Target, a PRD domain-containing protein from Vibrionaceae: MISQVAHDGTVKAVDLLVSEWQLDTSTEQLQMAMTHLARATDRILSDQPITQGLDEDILAEIISDDDFPVIQATNRQILGGFGIEQAPDAENTFFLSNLFSLYCAK

Starting binder, a nanobody: EVQLVESGGGLVQTGGSLRLSCTASGSISILYVMGWYRQVPGTQYELVAGIIGDTTTLYEDSVKGRFTISRDNAKNTLYLQMNSLKPEDTGMYYCAGAPRGSNTKSWGQGTQVTVSS

A model of the two together, with the target as the first chain:
Amino acid sequence: MISQVAHDGTVKAVDLLVSEWQLDTSTEQLQMAMTHLARATDRILSDQPITQGLDEDILAEIISDDDFPVIQATNRQILGGFGIEQAPDAENTFFLSNLFSLYCAK
Amino acid sequence: EVQLVESGGGLVQTGGSLRLSCTASGSISILYVMGWYRQVPGTQYELVAGIIGDTTTLYEDSVKGRFTISRDNAKNTLYLQMNSLKPEDTGMYYCAGAPRGSNTKSWGQGTQVTVSS
């Protein structure tokens, strides 16, 4: 079950990714990433965020990638659509990994 | 808890190839991230290659173009194809993985790779 806020923000995120990254909305990868985004957003809004994030070595490789600035900027824009100024650290690492994977597959 | 077991290590000459395998006790598909790590004596563990989900791969610069990570969920196995091996690739290689929403890695026991000149 996801909230109206999570639903509405997720629709905005899909629209952004389609327009800027030209992603195919029918792919399982995009659908799974958006489902995870919606559920993570509801955890954040109900003050129940996960506390252990993405593997730190994998995260370090993502952060060091030349495309990371685009990933980070897009992440901030998407979270703004949910009214989230700063996501809890652990949740944010999975937002970044999802966007990174989508960017690589675009 | 998923248990991981590595195999495929051994002694090989410079320029040679090895394929490491990592087989899981449970379904490998529950692991969101997986990776191969190596430790050269006297050093910290280093991520050599990582995979996010099924298809997104990451490599340390020193192995790019020589090593390929892949996963086969039907065979419940993660692979590392190691080509053009160099003496500096010598070390103990470990498979590790973690499910989505957790940074607690399941680790294998390691397999030794020794590259002779």

The site combines target helices bearing Q29, H36, D57, I58, E61 and F94 to A105 with loop residues including Q52 to D55 and D65. Both chains are numbered sequentially, without an antibody numbering scheme. All structures and binding effects here are predicted by computer, not measured. Each mutant is made from and compared with the parent, the best design so far.

## Mutant 1

Q: In binder CDR2, G50 grazes target I58, while T56 packs against target F100, S101 and C104 and hydrogen-bonds to S101. What does G50→L + T56→S do?

A: Predicted affinity falls sharply, and no reliable pose emerges. Leucine may crowd the interface or serine may give up packing; the pair cannot separate these effects.

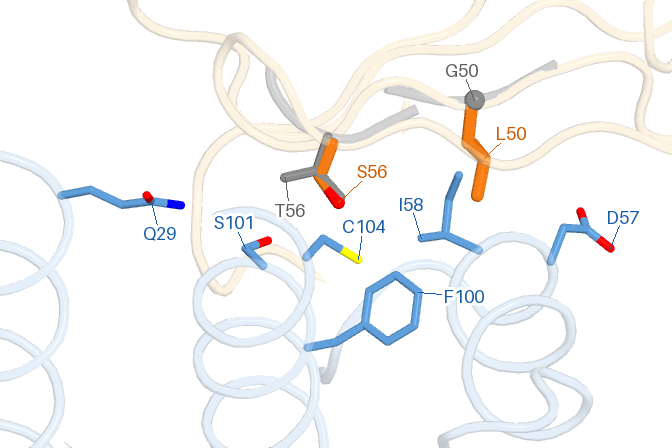
G50→L + T56→S laid onto the parent's pose near target I58, F100 and S101, with old side chains gray, new ones orange and target residues blue. Dashes in these pictures mark polar contacts in a single prediction; a bond that most other predictions lack is treated as absent in the text.

## Mutant 2

Q: Binder L58, also in CDR2, rests on target E61 and F100. How does G50→D + L58→S fare?

A: It scores far below the parent and has no convincing pose. Adding charge beside hydrophobic target I58 and shortening the leucine could each be costly.

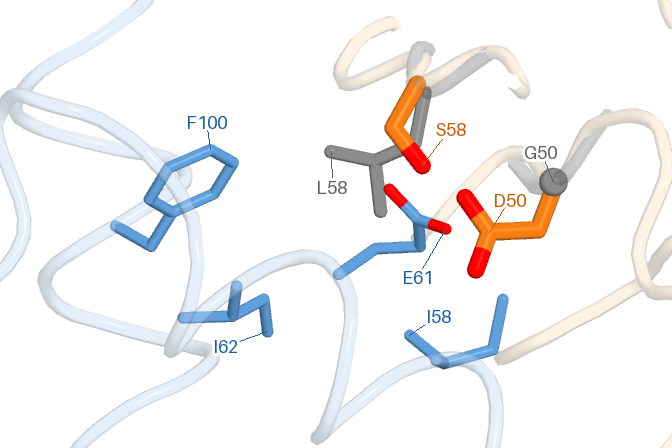
G50→D + L58→S laid onto the parent's pose near target I58, E61 and F100.

## Mutant 3

Q: Binder N103, in CDR3, brushes the target loop from Q52 to D55. What comes of N103→S?

A: Predicted affinity is essentially unchanged. Serine skims only target Q52 and G53, suggesting that the asparagine contributes little. The parent stays.

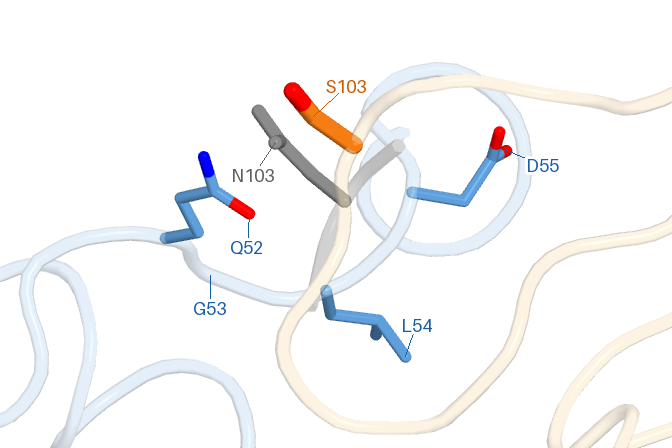
N103→S beside target Q52, G53, L54 and D55.

## Mutant 4

Q: What happens with G50→Q, at the binder glycine that grazes target I58?

A: The mutation is predicted to diminish binding greatly, leaving no dependable pose. Hydrophobic, acidic and neutral polar replacements have now all accompanied large losses, so there is probably little room here, though only glutamine is tested alone.

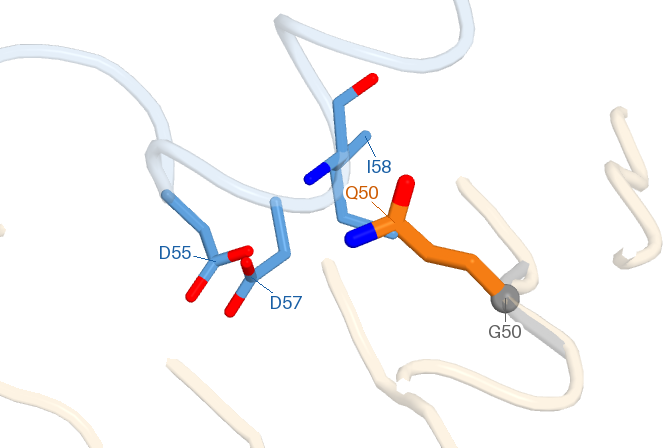
G50→Q laid onto the parent's pose near target D55, D57 and I58.

## Mutant 5

Q: Binder N103 lightly meets the target's Q52 loop, and its neighbour T104 has no persistent target contact. What about N103→S + T104→S?

A: Predicted affinity rises, and this becomes the parent. Binder S103 now packs against target Q52, while S104 still makes no lasting contact. Since N103→S alone is neutral, T104→S appears to matter, alone or in combination, perhaps by letting CDR3 settle differently.

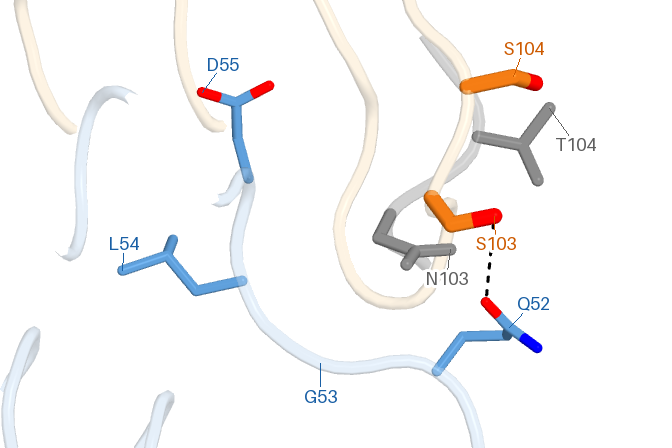
N103→S + T104→S near target Q52, G53, L54 and D55.

## Mutant 6

Q: In this parent, CDR3 residue R100 hydrogen-bonds to target H36 and N98 and leans on target F94. What does R100→T do?

A: The mutant is inferior by the score. It adopts a different pose, with the threonine against target R76. The arginine's contacts may help hold this particular parent in place.

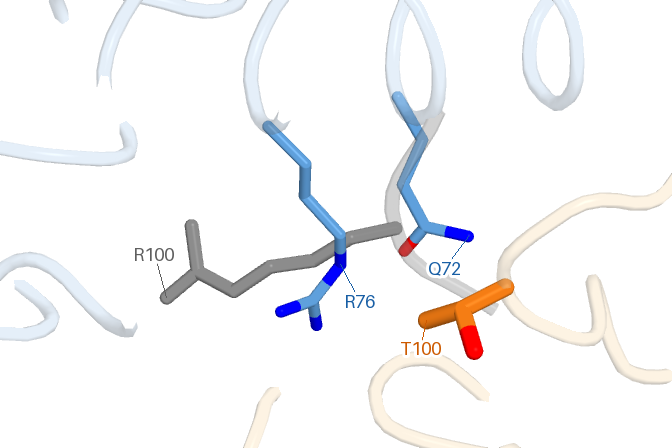
R100→T near target Q72 and R76, with the old binder laid onto the new pose.

## Mutant 7

Q: In CDR1, Y32 packs against target L54 and F94 and hydrogen-bonds to target S97 and N98, while V33 contacts target I58. How does Y32→I + V33→F fare?

A: Predicted affinity is much lower, with no trustworthy pose. Isoleucine cannot make the tyrosine's side-chain hydrogen bonds, and phenylalanine may be too bulky; either could be responsible.

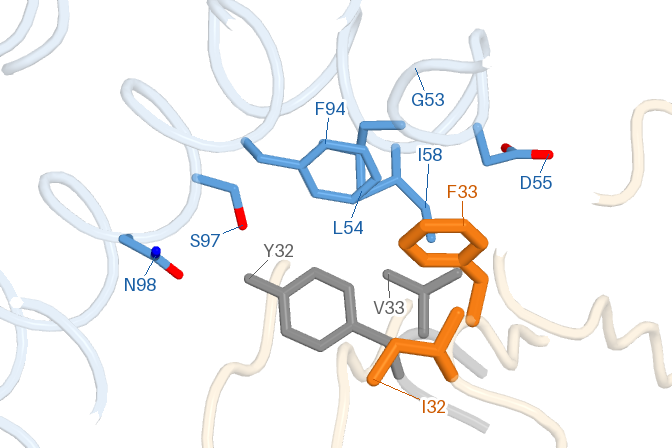
Y32→I + V33→F near target L54, I58, F94, S97 and N98.

## Mutant 8

Q: Binder S102, in CDR3, just reaches target Q52 and G53. What follows from S102→D?

A: Predicted affinity falls steeply. The aspartate only grazes target F94, binder Y37 loses its hydrogen bond to target D57, and binder L58 leaves target I58. Negative charge may disturb a loop that lies near acidic target D55 and D57.

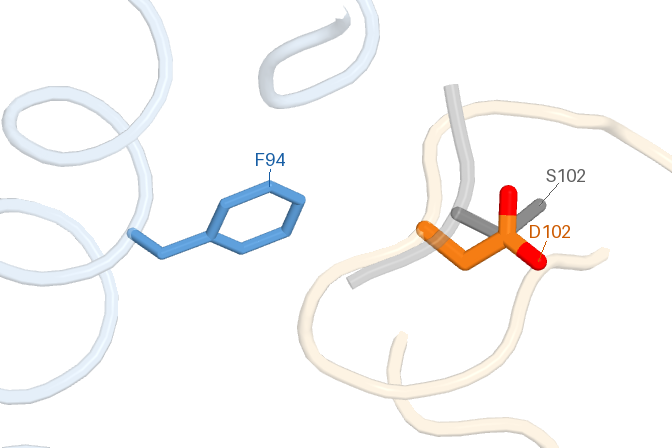
S102→D near target F94, with the old binder laid onto the new pose.

## Mutant 9

Q: Binder L58 lies against target I58, E61 and F100. What is the effect of L58→N?

A: The mutant scores far below the parent and finds no reliable pose. Asparagine is similar in size but polar, so this patch probably needs a hydrophobic partner, consistent with the earlier mutant carrying serine here.

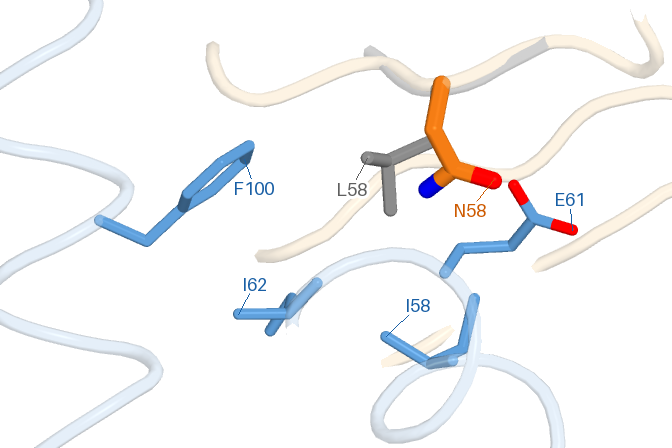
L58→N laid onto the parent's pose near target I58, E61, I62 and F100.

## Mutant 10

Q: Binder Y32 contacts target L54, F94, S97 and N98, and binder T56 contacts target F100, S101 and C104. What does Y32→S + T56→Y do?

A: The pair is predicted to diminish binding severely, and the pose becomes uncertain. Removing one ring may leave a gap and adding the other may cause crowding, but neither effect is isolated.

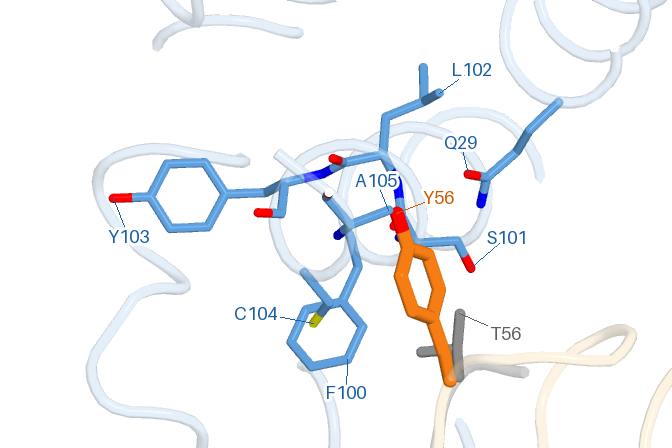
T56→Y laid onto the parent's pose near target F100, S101 and C104.

## Mutant 11

Q: Binder T56 packs on target F100, S101 and C104, with a hydrogen bond to S101. How does T56→K fare?

A: It is superior by the score and becomes the parent. Lysine forms a salt bridge with target D65 while still packing against F100 and C104, a likely source of the gain.

The interface also shifts. Binder V33 gains target L54, and binder I52 gains target S97 and a backbone hydrogen bond to target S101. Binder Y32 stops packing on target L54 and F94, and binder Y37 loses its bond to target D57.

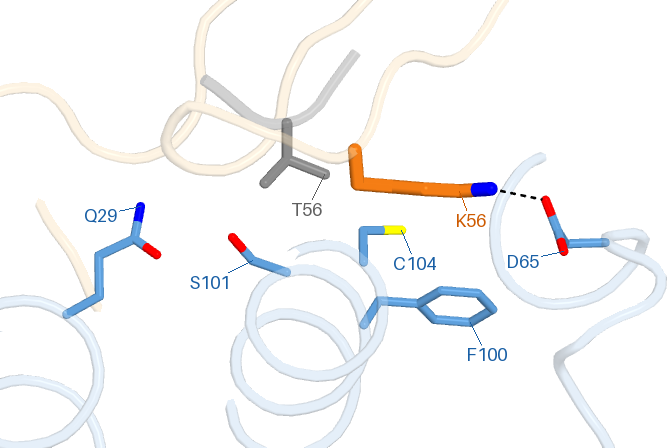
T56→K with target D65, F100, S101 and C104.

## Mutant 12

Q: Binder G53, in CDR2, lightly touches target S101. What comes of G53→D?

A: Predicted affinity is far lower. Aspartate packs against target Q29, and binder Y32 gains a hydrogen bond to target N98. However, binder I52 loses its backbone bond to target S101, and binder T55 leaves target C104. The added side chain probably displaces CDR2.

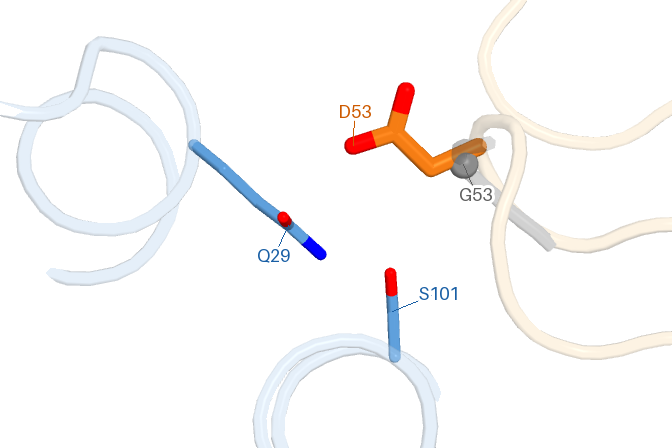
G53→D beside target Q29 and S101.

## Mutant 13

Q: At that same binder glycine beside target S101, what does G53→N do?

A: Predicted affinity falls, though less than with aspartate. Asparagine skims target Q29 and S101, and the same two CDR2 contacts disappear. Glycine's small size or backbone freedom seems important, with negative charge perhaps an extra penalty.

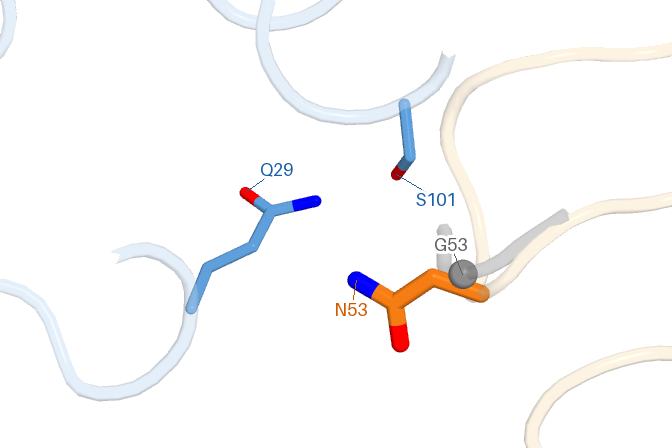
G53→N beside target Q29 and S101.

## Mutant 14

Q: Binder S103 packs against target Q52. What about S103→E?

A: It scores far below the parent. Glutamate still packs on Q52, so contacts do not explain the loss. Repulsion from nearby target D55 is possible, given that neutral asparagine and serine are both tolerated.

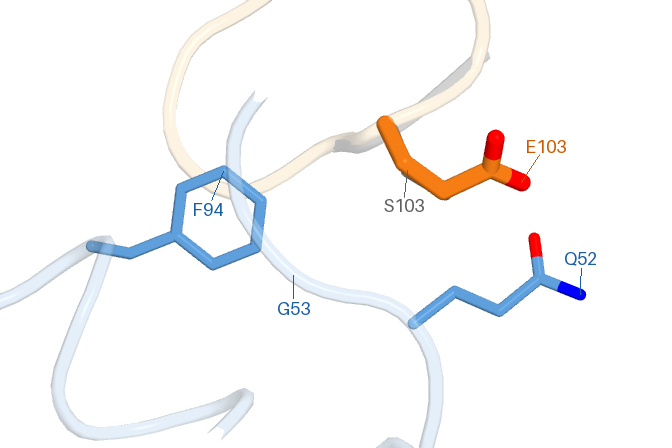
S103→E near target Q52, G53 and F94.

## Mutant 15

Q: Binder R100 now lies against target M32, A33 and H36 and hydrogen-bonds to target N98. How does R100→Q fare?

A: Predicted affinity is lower. Glutamine packs on M32 and N98 and keeps the hydrogen bond, and binder Y32 also bonds to N98. Losing the packing on A33 and H36 may outweigh this.

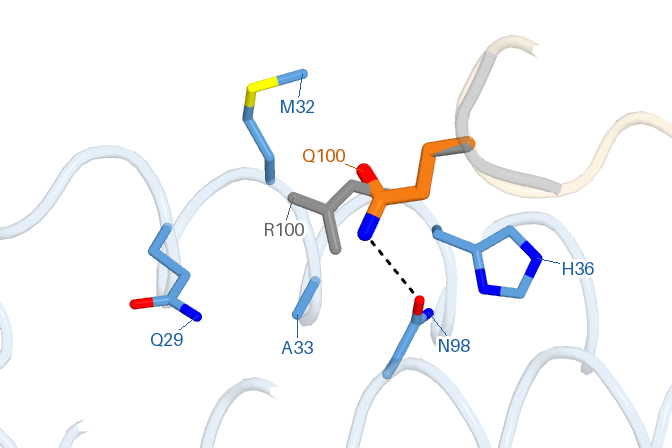
R100→Q with target M32, A33, H36 and N98.

## Mutant 16

Q: Binder V33 sits against target L54 and I58. What follows from V33→I?

A: The mutant scores about level with the parent, which stays. Isoleucine only brushes target L54, I58 and S97, while binder Y32 gains a hydrogen bond to target N98. The extra carbon seems tolerated without improving the fit.

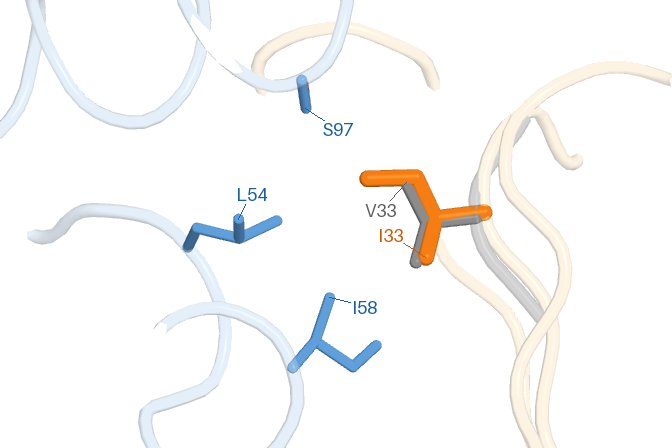
V33→I near target L54, I58 and S97.

## Mutant 17

Q: Binder Y32 makes only light contact with target S97, N98 and S101 in this parent. What does Y32→N do?

A: It is predicted to diminish binding greatly. Asparagine grazes target Q29 and N98, binder V33 leaves target L54, and binder I52 and T55 lose hydrogen bonds to target S101. The ring may brace its neighbours, which would fit both double mutants that remove it.

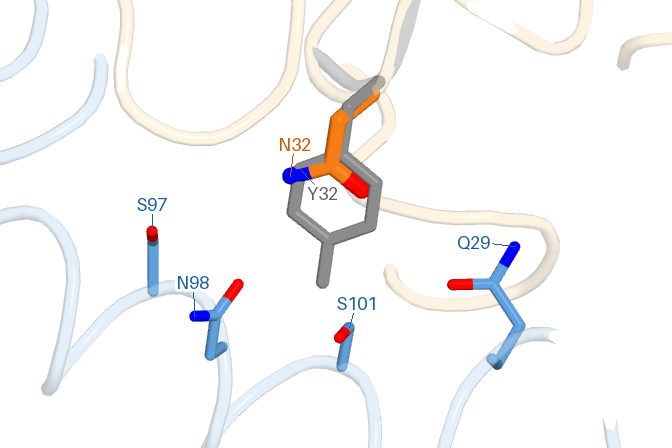
Y32→N near target Q29, S97, N98 and S101.

## Mutant 18

Q: Binder R100 contacts target M32, A33, H36 and N98. What does R100→T do in the parent carrying K56?

A: Predicted affinity rises, and the mutation is kept. Threonine packs against H36 and N98 and hydrogen-bonds to N98. Binder Y32 gains packing on target Q29 and M32 and a bond to the Q29 backbone. Binder V33 leaves target I58, and binder I52 and T55 each lose a bond to target S101.

The compact threonine may make room for Y32 while keeping the H36 packing that glutamine loses. The same mutation scores below its parent before T56→K, so the lysine may secure the pose enough to free the arginine for replacement.

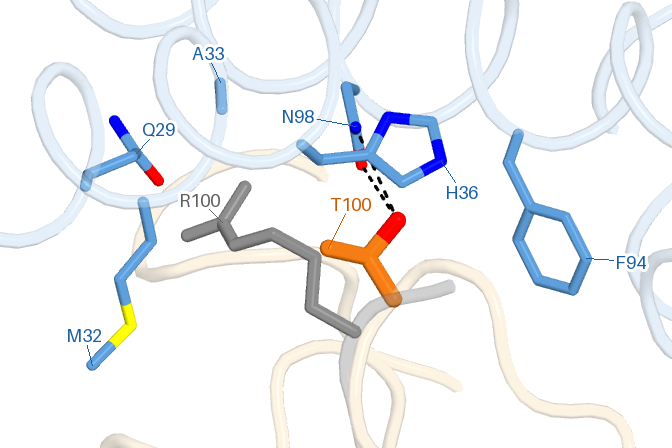
R100→T with target Q29, M32, H36 and N98.

## The resulting design

The best design carries T56→K + R100→T + N103→S + T104→S. It scores far above the starting nanobody, and its interface is modelled with confidence.

Final sequence: EVQLVESGGGLVQTGGSLRLSCTASGSISILYVMGWYRQVPGTQYELVAGIIGDTKTLYEDSVKGRFTISRDNAKNTLYLQMNSLKPEDTGMYYCAGAPTGSSSKSWGQGTQVTVSS

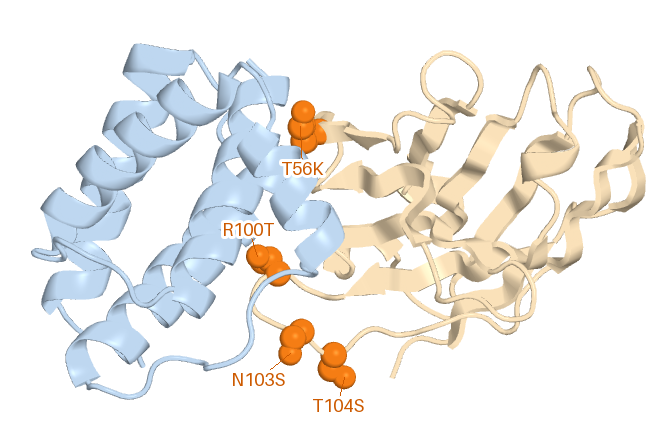
The final complex, with the target pale blue, the binder pale orange and side chains that differ from the start as orange spheres.

## What this target wants

The predictions favor a binder with tyrosine at 32, against target Q29, M32, N98 and S101, and a modest hydrophobic residue at 33, against target L54. Binder L47 and I52 cover target I58, and hydrophobic L58 lies against target E61. Lysine at binder 56 pairs with target D65 while packing on F100 and C104. With that lysine present, threonine at binder 100 suits target H36 and N98.

Small, neutral serines suit binder positions 102 to 104, beside the target's Q52 loop. Binder Y37 and K105 engage target D55, and binder T55 bonds to target Q29 and S101, though these positions are untested.

The predictions disfavor replacing the binder's glycines at 50 and 53, removing its ring at 32, making its position 58 polar, or placing acidic side chains at its positions 102 and 103.